Student: The target is a tail assembly chaperone from Candidatus Desulfatibia profunda: MDIETISELIAEGALFDSRGFSIVKVTKDGISQSKKLPIKSTGVAEFQEKLSGKAPKPPRTFERIKKDSDEGRKMGLKHDQMMTVFDVTDDEYVNALEKHTQEFLWQIAIFALDLKWKKADGNEAKTFDEKKEVLKSNGITGHHIDKIYNDVILLTQFAEDRQDFLSKNS

The starting design is a 74-residue minibinder: MSRFEKVKEKANKVIEDLEEQGYISDKFSVFASMLILSLIKEFEEKGDPNDSEDERIFRLFMKFLDKIKKRRLK

In silico complex, binder last:
Amino acid sequence: MDIETISELIAEGALFDSRGFSIVKVTKDGISQSKKLPIKSTGVAEFQEKLSGKAPKPPRTFERIKKDSDEGRKMGLKHDQMMTVFDVTDDEYVNALEKHTQEFLWQIAIFALDLKWKKADGNEAKTFDEKKEVLKSNGITGHHIDKIYNDVILLTQFAEDRQDFLSKNS
Amino acid sequence: MSRFEKVKEKANKVIEDLEEQGYISDKFSVFASMLILSLIKEFEEKGDPNDSEDERIFRLFMKFLDKIKKRRLK
Repeated sequence: MDIETISELIAEGALFDSRGFSIVKVTKDGISQSKKLPIKSTGVAEFQEKLSGKAPKPPRTFERIKKDSDEGRKMGLKHDQMMTVFDVTDDEYVNALEKHTQEFLWQIAIFALDLKWKKADGNEAKTFDEKKEVLKSNGITGHHIDKIYNDVILLTQFAEDRQDFLSKNS
Repeated sequence: MSRFEKVKEKANKVIEDLEEQGYISDKFSVFASMLILSLIKEFEEKGDPNDSEDERIFRLFMKFLDKIKKRRLK
């Protein structure tokens, strides 16, 4: 009876659900220290897709576009027609999208951080907001989150550029 | 080439150029990518592909970028 077959499969099964580290510099009492935070790839791509799908949508109106207007000429219109128009510069929309993007980065980073999450009282931090406060209380700020996010993306992708990202999320 | 690939390439090039010039952070790059993907989704839901849609999407994308450049980007 040969038992080696199972161990060989285990060695190959870890290549695409890897674990890694993100190194961030945290300043405390004027002294910068490097911290090595464990991160994971498991489930990240699926969670990222879910969050991307919740992005705010630009306001839309239904407007009559004249064929002789700047827009009508650029579109090659033969007749005035009613068309859907998107207002991508609406301040409320821009604010909502920026807020969503900021939360997106925090959500991905926290999801991928492979930590034991404890609040100041010693109890487990369970919710996103609780975990975010644990990070902030340890000196983790937005630029650290940007770094962690990038490291998580690299862990989940084979050194892909932004064009690959956009193509996969069409 | 899939639908809207040309506008994705143009948008990605604009974002890369801004990153190389140091005008945007990683957060801004994600922000701009969220917009372009949202616009593509809205135009796909109309169900009417034509050559002018890519140009419309890109013009909206550039209008958005101009707006956020004028706002307080940090």

Where does it sit on the target?

Tutor: The structures and effects on binding are all computed, so they are presumably reasonable guesses, but none is a measurement. The binder uses its second and third helices. On helix 2, V30, F31, M34 and L35 lie along a largely nonpolar target surface that includes Y93, L97, T101 and F104. On helix 3, L60 and F64 cover the target's F86, V88 and V94. Around them, binder E42, K67 and R71 form salt bridges with target K57, D91 and E98, respectively.

Student: Weaker or stronger: the binder with S to T at position 38, K to R at position 41 and K to Q at position 46?

Tutor: Stronger, by prediction. On helix 2, K41 only grazes target G53, whereas R41 forms a salt bridge with target E49 and hydrogen bonds to the backbone and side chain of S52. Arginine's broad guanidinium group suits such bridging. Binder T38, with its extra methyl, rests against target K57, and Q46 brushes target T84 and F86. The changes share the credit, and all three enter the parent sequence.

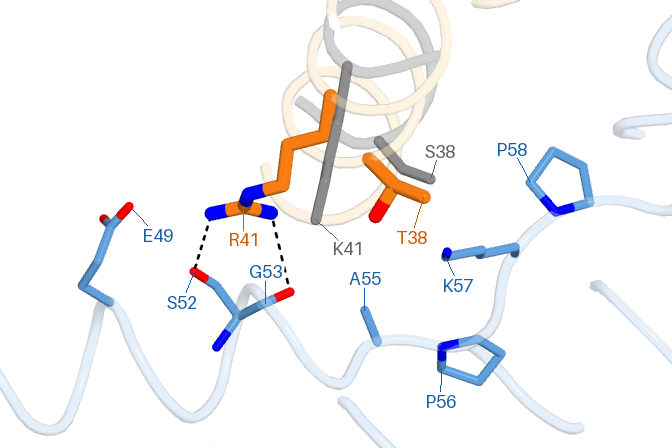
S to T at position 38 and K to R at position 41, old side chains gray and new ones orange, with target residues including E49, S52 and K57 in blue. The close-ups each come from a single predicted structure, whose polar contacts are dashed; the discussion ignores those that don't recur across predictions.

Student: Will the target be bound less tightly after D to L at position 26, M to F at position 34, E to W at position 55 and K to L at position 63?

Tutor: Yes, much less tightly in the model. Binder L26 lies against target Y149 and N150 but cannot make aspartate's hydrogen bond to N150. F34 exchanges target L97 for T101, and L63 mostly lets go of target T89, though W55 gains contact with target E71 and K74. Lost polar contact or crowding could be responsible, but no change is isolated.

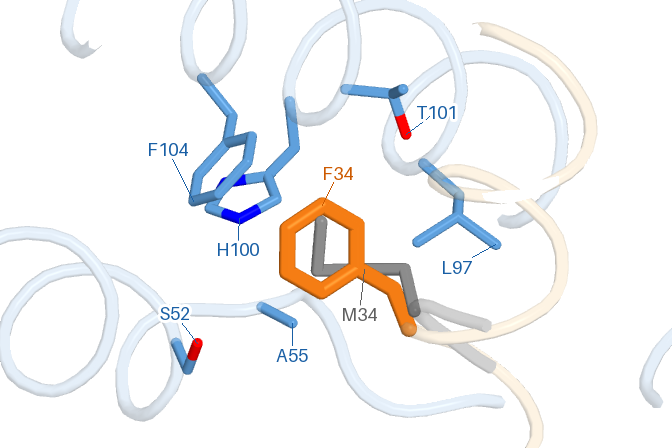
M to F at position 34, among target S52, L97, H100 and F104.

Student: Is a variant with M to S at position 34, K to H at position 67 and R to Q at position 71 likely to gain or lose affinity?

Tutor: It is predicted to lose a great deal. Serine is too short to fill methionine's place between target S52 and F104. On helix 3, H67 hydrogen bonds to the backbone of target T89 but drops the salt bridge to D91, while Q71 gives up arginine's hold on target V94, N95 and E98. Either helix could account for the loss.

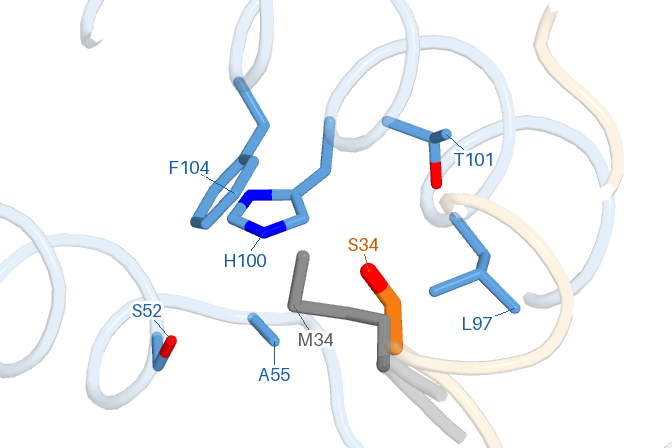
M to S at position 34, with target L97, H100, T101 and F104.

Student: Is binding weaker or stronger with K to R at position 27, V to P at position 30 and R to M at position 59?

Tutor: Weaker, the model suggests. Binder V30 nestles among target T101, F104, L105 and Y149, while P30 keeps only L105. Proline also lacks the backbone NH that helices use for hydrogen bonding. The other changes remove salt bridges to target D146 and E71, so proline may not be the only cause.

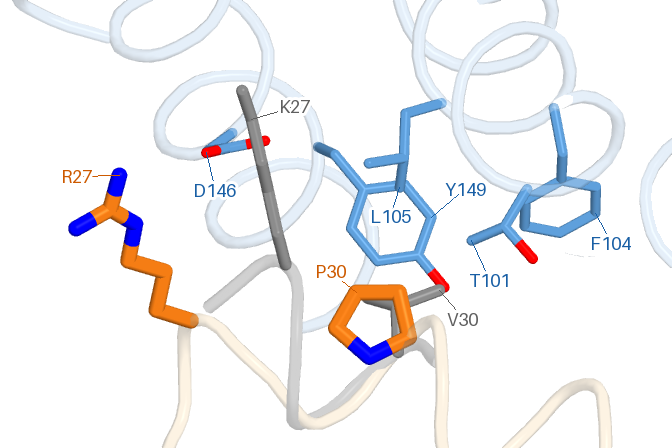
V to P at position 30 and K to R at position 27, near target F104, L105, D146 and Y149.

Student: Will the target be held less tightly after R to V at position 41?

Tutor: Yes, a looser hold is expected. Valine is short and uncharged, and it reaches neither E49 nor S52 on the target. Since this change comes alone, it supports the idea that arginine's polar contacts there are useful.

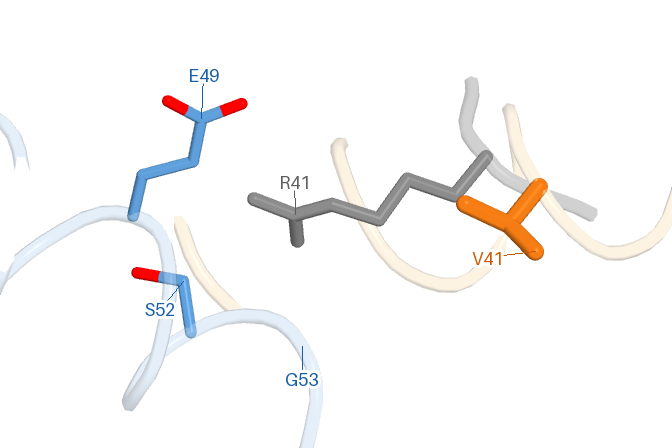
R to V at position 41, opposite target E49, S52 and G53.

Student: Assess whether F to V at position 31, M to T at position 34 and E to I at position 45 together gain or lose affinity.

Tutor: Likely neither; predicted affinity holds. Binder V31 keeps target L97 and T101 but loses E98. T34 retains only target L97 from methionine's contacts, and I45 gives up a faint touch on target K57. Apparently neither the ring at 31 nor the long side chain at 34 is essential. The parent sequence stays as it is.

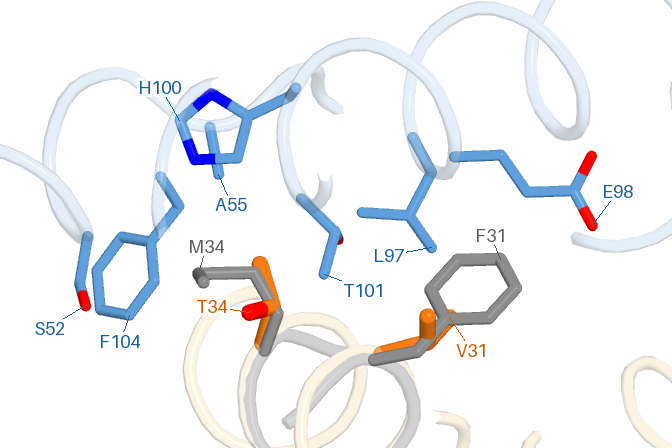
M to T at position 34 and F to V at position 31, beside target L97, E98, T101 and F104.

Student: Weaker or stronger: the binder with F to Y at position 31?

Tutor: Neither, as modelled. The new hydroxyl hydrogen bonds to target Q102, and the ring stays against E98 and T101 but leaves L97. The polar gain may simply offset the lost packing, and the change is not kept.

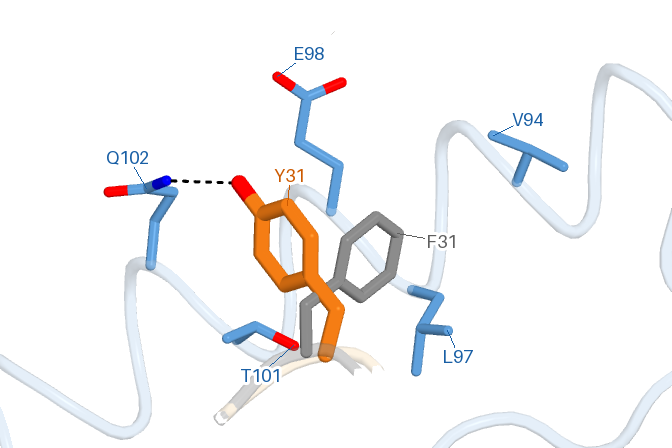
F to Y at position 31, with target L97, E98, T101 and Q102.

Student: Will binding be looser after D to F at position 26, L to Y at position 35, R to V at position 59 and R to K at position 71?

Tutor: Yes, it is predicted to be far looser. Binder F26 spreads over target D146, Y149 and N150 but forfeits the hydrogen bond. Y35 puts a larger, more polar group against target V88, Y93 and L97. V59 and K71 lose the salt bridges to target E71 and E98, respectively. The added aromatic surface seems a poor trade, though the blame cannot be divided.

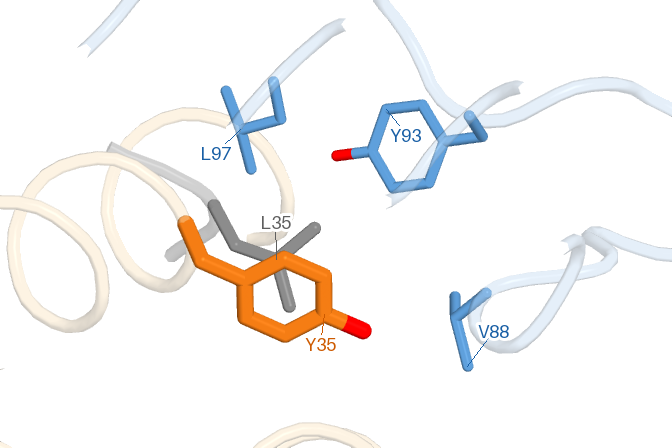
L to Y at position 35, facing target V88, Y93 and L97.

Student: Should affinity rise or fall with V to I at position 30, L to R at position 35, R to Q at position 59 and K to A at position 67?

Tutor: It is expected to fall sharply, and the binder shifts on the target. R35 leaves leucine's place on target Y93 and L97 to hydrogen bond with S52. Binder I30 and Q59 have no lasting contacts, and A67 cannot pair with target D91. A charge on that nonpolar patch could drive the shift, but the other changes confound it.

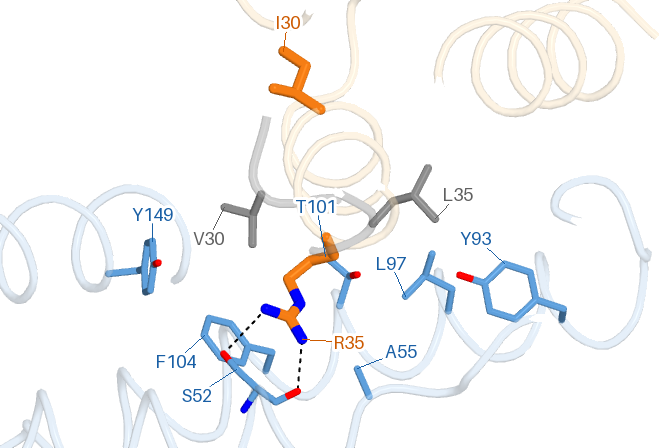
L to R at position 35 and V to I at position 30, with target S52, Y93, L97 and F104.

Student: Is the binder weaker or stronger with D to T at position 26, F to K at position 31 and L to V at position 60?

Tutor: Weaker, according to the prediction. Binder T26 keeps the hydrogen bond to target N150, and K31 adds a salt bridge with target E98. However, the shorter V60 touches target V88 without reaching F86, and binder L35 slips off target L97. Thinner nonpolar packing may outweigh the new charge pair.

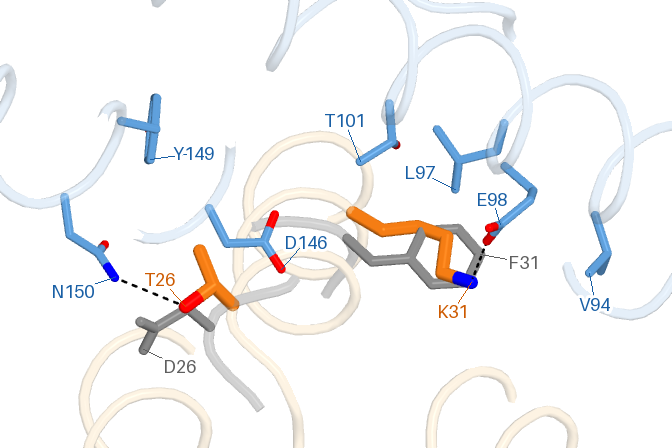
F to K at position 31 and D to T at position 26, alongside target L97, E98, D146 and N150.

Student: Will the target be bound less tightly after L to R at position 35 alone?

Tutor: Yes, far less tightly by prediction. The model cannot place this variant reliably, so there are no new contacts to read. In the parent sequence, L35 sits on target Y93 and L97, and burying a charge there is probably very costly. This change could by itself explain the earlier loss in the variant containing it.

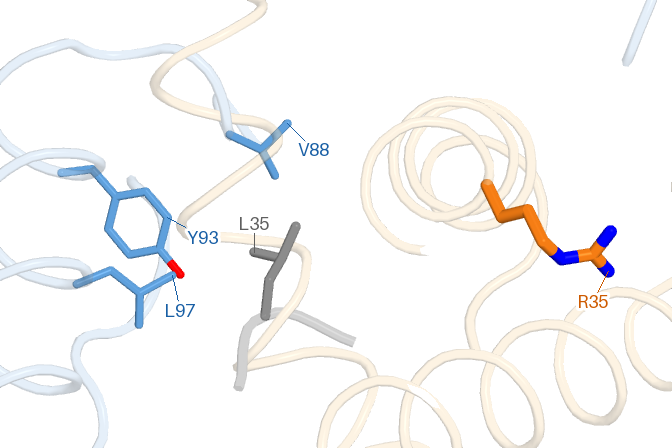
L to R at position 35, overlaid on the parent's pose beside target V88, Y93 and L97.

Student: Is the variant with F to Q at position 31 likely to gain or lose affinity?

Tutor: It is predicted to gain, and Q31 joins the parent sequence. Glutamine touches target L97, E98 and T101 just as phenylalanine does, so the contacts do not explain the gain. Perhaps a flexible amide better suits this partly polar spot.

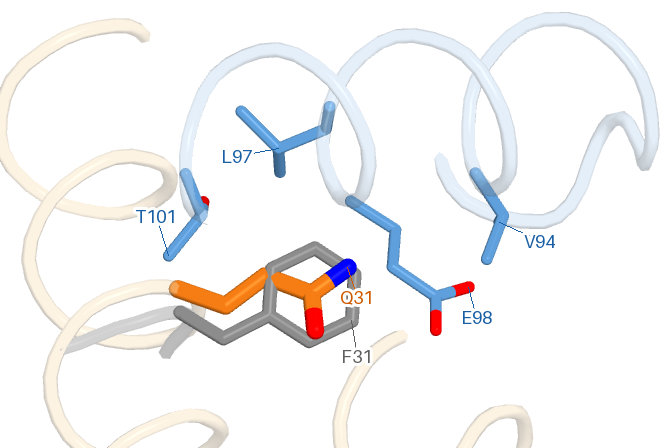
F to Q at position 31, next to target L97, E98 and T101.

Student: Weaker or stronger: M to L at position 34, L to N at position 35 and K to Q at position 63?

Tutor: Much weaker in the model, with no trustworthy bound arrangement to inspect. In the parent sequence, M34 lies by target H100 and F104, L35 by target V88 and Y93, and K63 by target T89. Given the arginine result, polar asparagine at 35 is the main suspect, although it is not isolated.

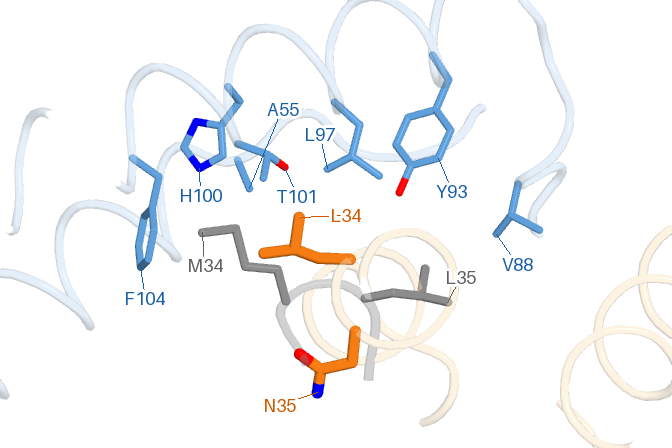
M to L at position 34 and L to N at position 35, with target V88, Y93, H100 and F104.

Student: Will the grip loosen after E to L at position 42?

Tutor: No, the predicted grip is about equal. Binder E42 forms salt bridges with target K57 and R60. Leucine loses both, but stays against target K57 and F86 and adds P58, so packing plausibly compensates. The parent sequence keeps E42.

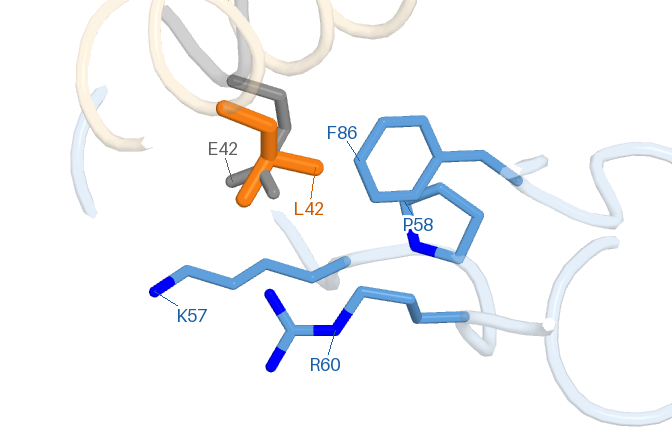
E to L at position 42, among target K57, P58, R60 and F86.

Student: Assess whether Q to V at position 31 is likely to gain or lose affinity.

Tutor: Likely neither; computed affinity holds. Valine meets the same target residues, L97, E98 and T101. That argues against a special need for the amide, and being smaller than phenylalanine may matter more. Q31 stays.

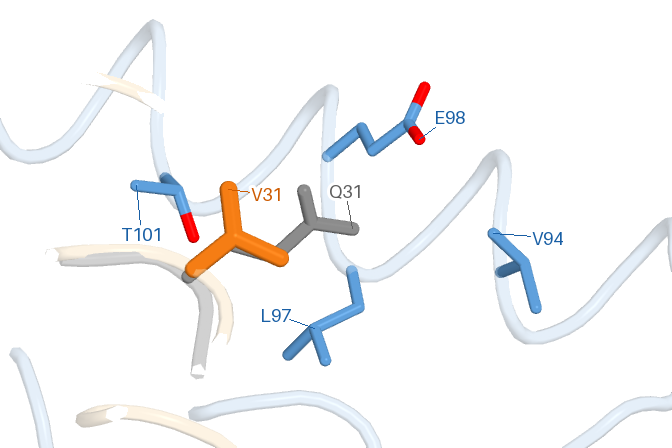
Q to V at position 31, near target L97, E98 and T101.

Student: Is binding weaker or stronger with K to R at position 63?

Tutor: Neither, by prediction. Both side chains are long and positive, and both lean from helix 3 onto target T89. Arginine finds no extra partner, and K63 remains.

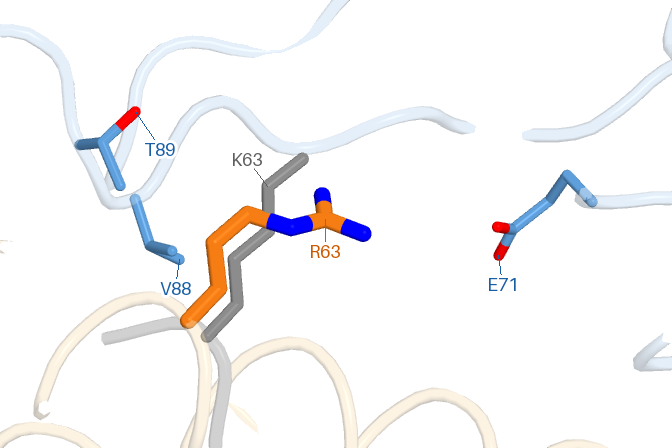
K to R at position 63, with target E71, V88 and T89.

Student: Will the target be bound less tightly after K to R at position 10, D to T at position 26, M to L at position 34 and K to Q at position 63?

Tutor: No, more tightly in the model, and all four enter the parent sequence. Binder T26 preserves the hydrogen bond to target N150 and adds contact with D146, where a neutral residue may be more welcome than aspartate. L34 keeps target F104 while trading A55, L97 and H100 for S52 and T101. Q63 only skims target V88 and T89, and position 10, on helix 1, makes no steady contact either way. No single change earns the credit, but tolerance of L34 and Q63 here further implicates N35 in the earlier loss.

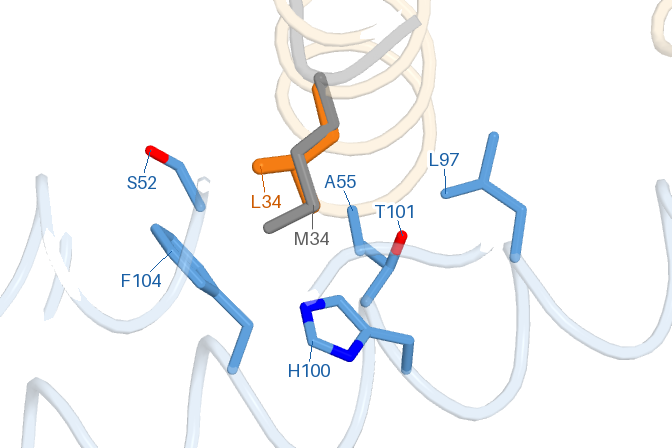
M to L at position 34, surrounded by target S52, H100, T101 and F104.

Student: Is affinity likely to rise or fall with T to S at position 26?

Tutor: Probably neither; it is predicted to hold. Serine's hydroxyl still bonds to target N150, while the contact with D146 disappears, suggesting that threonine's methyl adds little. The parent sequence keeps T26.

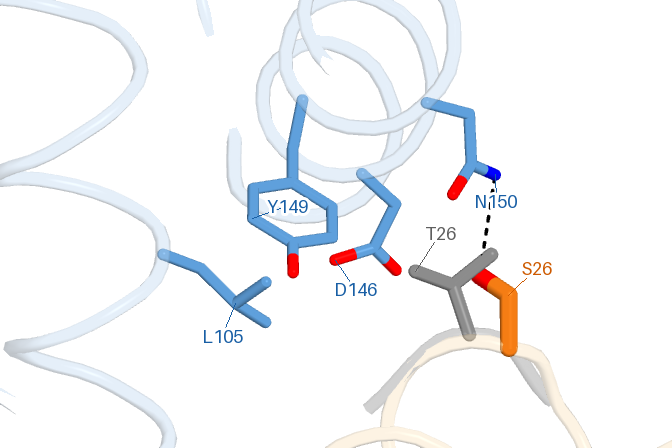
T to S at position 26, beside target D146, Y149 and N150.

Student: Which design comes out best overall?

Tutor: The current parent sequence, predicted to bind far better than the start, with a confidently modelled interface: MSRFEKVKERANKVIEDLEEQGYISTKFSVQASLLILTLIREFEEQGDPNDSEDERIFRLFMQFLDKIKKRRLK

Its new residues are R10, T26, Q31, L34, T38, R41, Q46 and Q63.

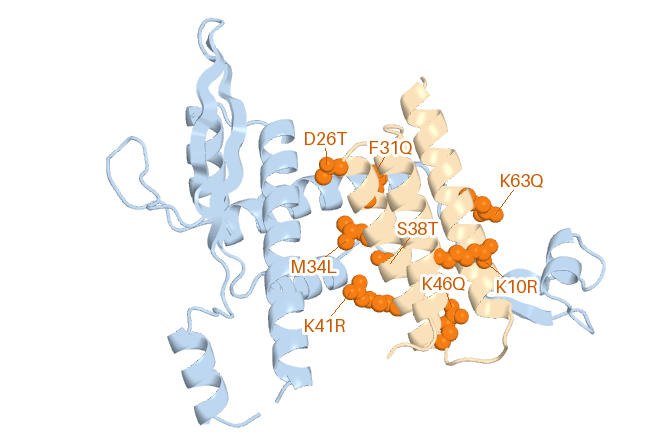
The final complex, with the target pale blue, the binder pale orange and the side chains that differ from the start as orange spheres.

Student: What does this target want from a binder?

Tutor: The predictions favor a nonpolar core with polar contacts around it. The clearest preferences are leucine at binder position 35, against target V88, Y93 and L97, and arginine at 41, reaching target E49 and S52. Binder V30, L60 and F64 extend the core, while K67 and R71 pair with the target's acidic D91 and E98, though none of these is changed alone.

Position 31 favors glutamine over phenylalanine, with valine doing about as well. Position 26 suits a small hydrogen-bonding partner for target N150, position 34 accepts leucine, methionine or threonine, and position 42 takes glutamate or leucine.

Above all, the predictions argue against a charge at 35, and probably any polar residue there. Less certainly, they disfavor proline at 30, a shorter side chain at 60, and giving up several polar contacts for hydrophobic bulk.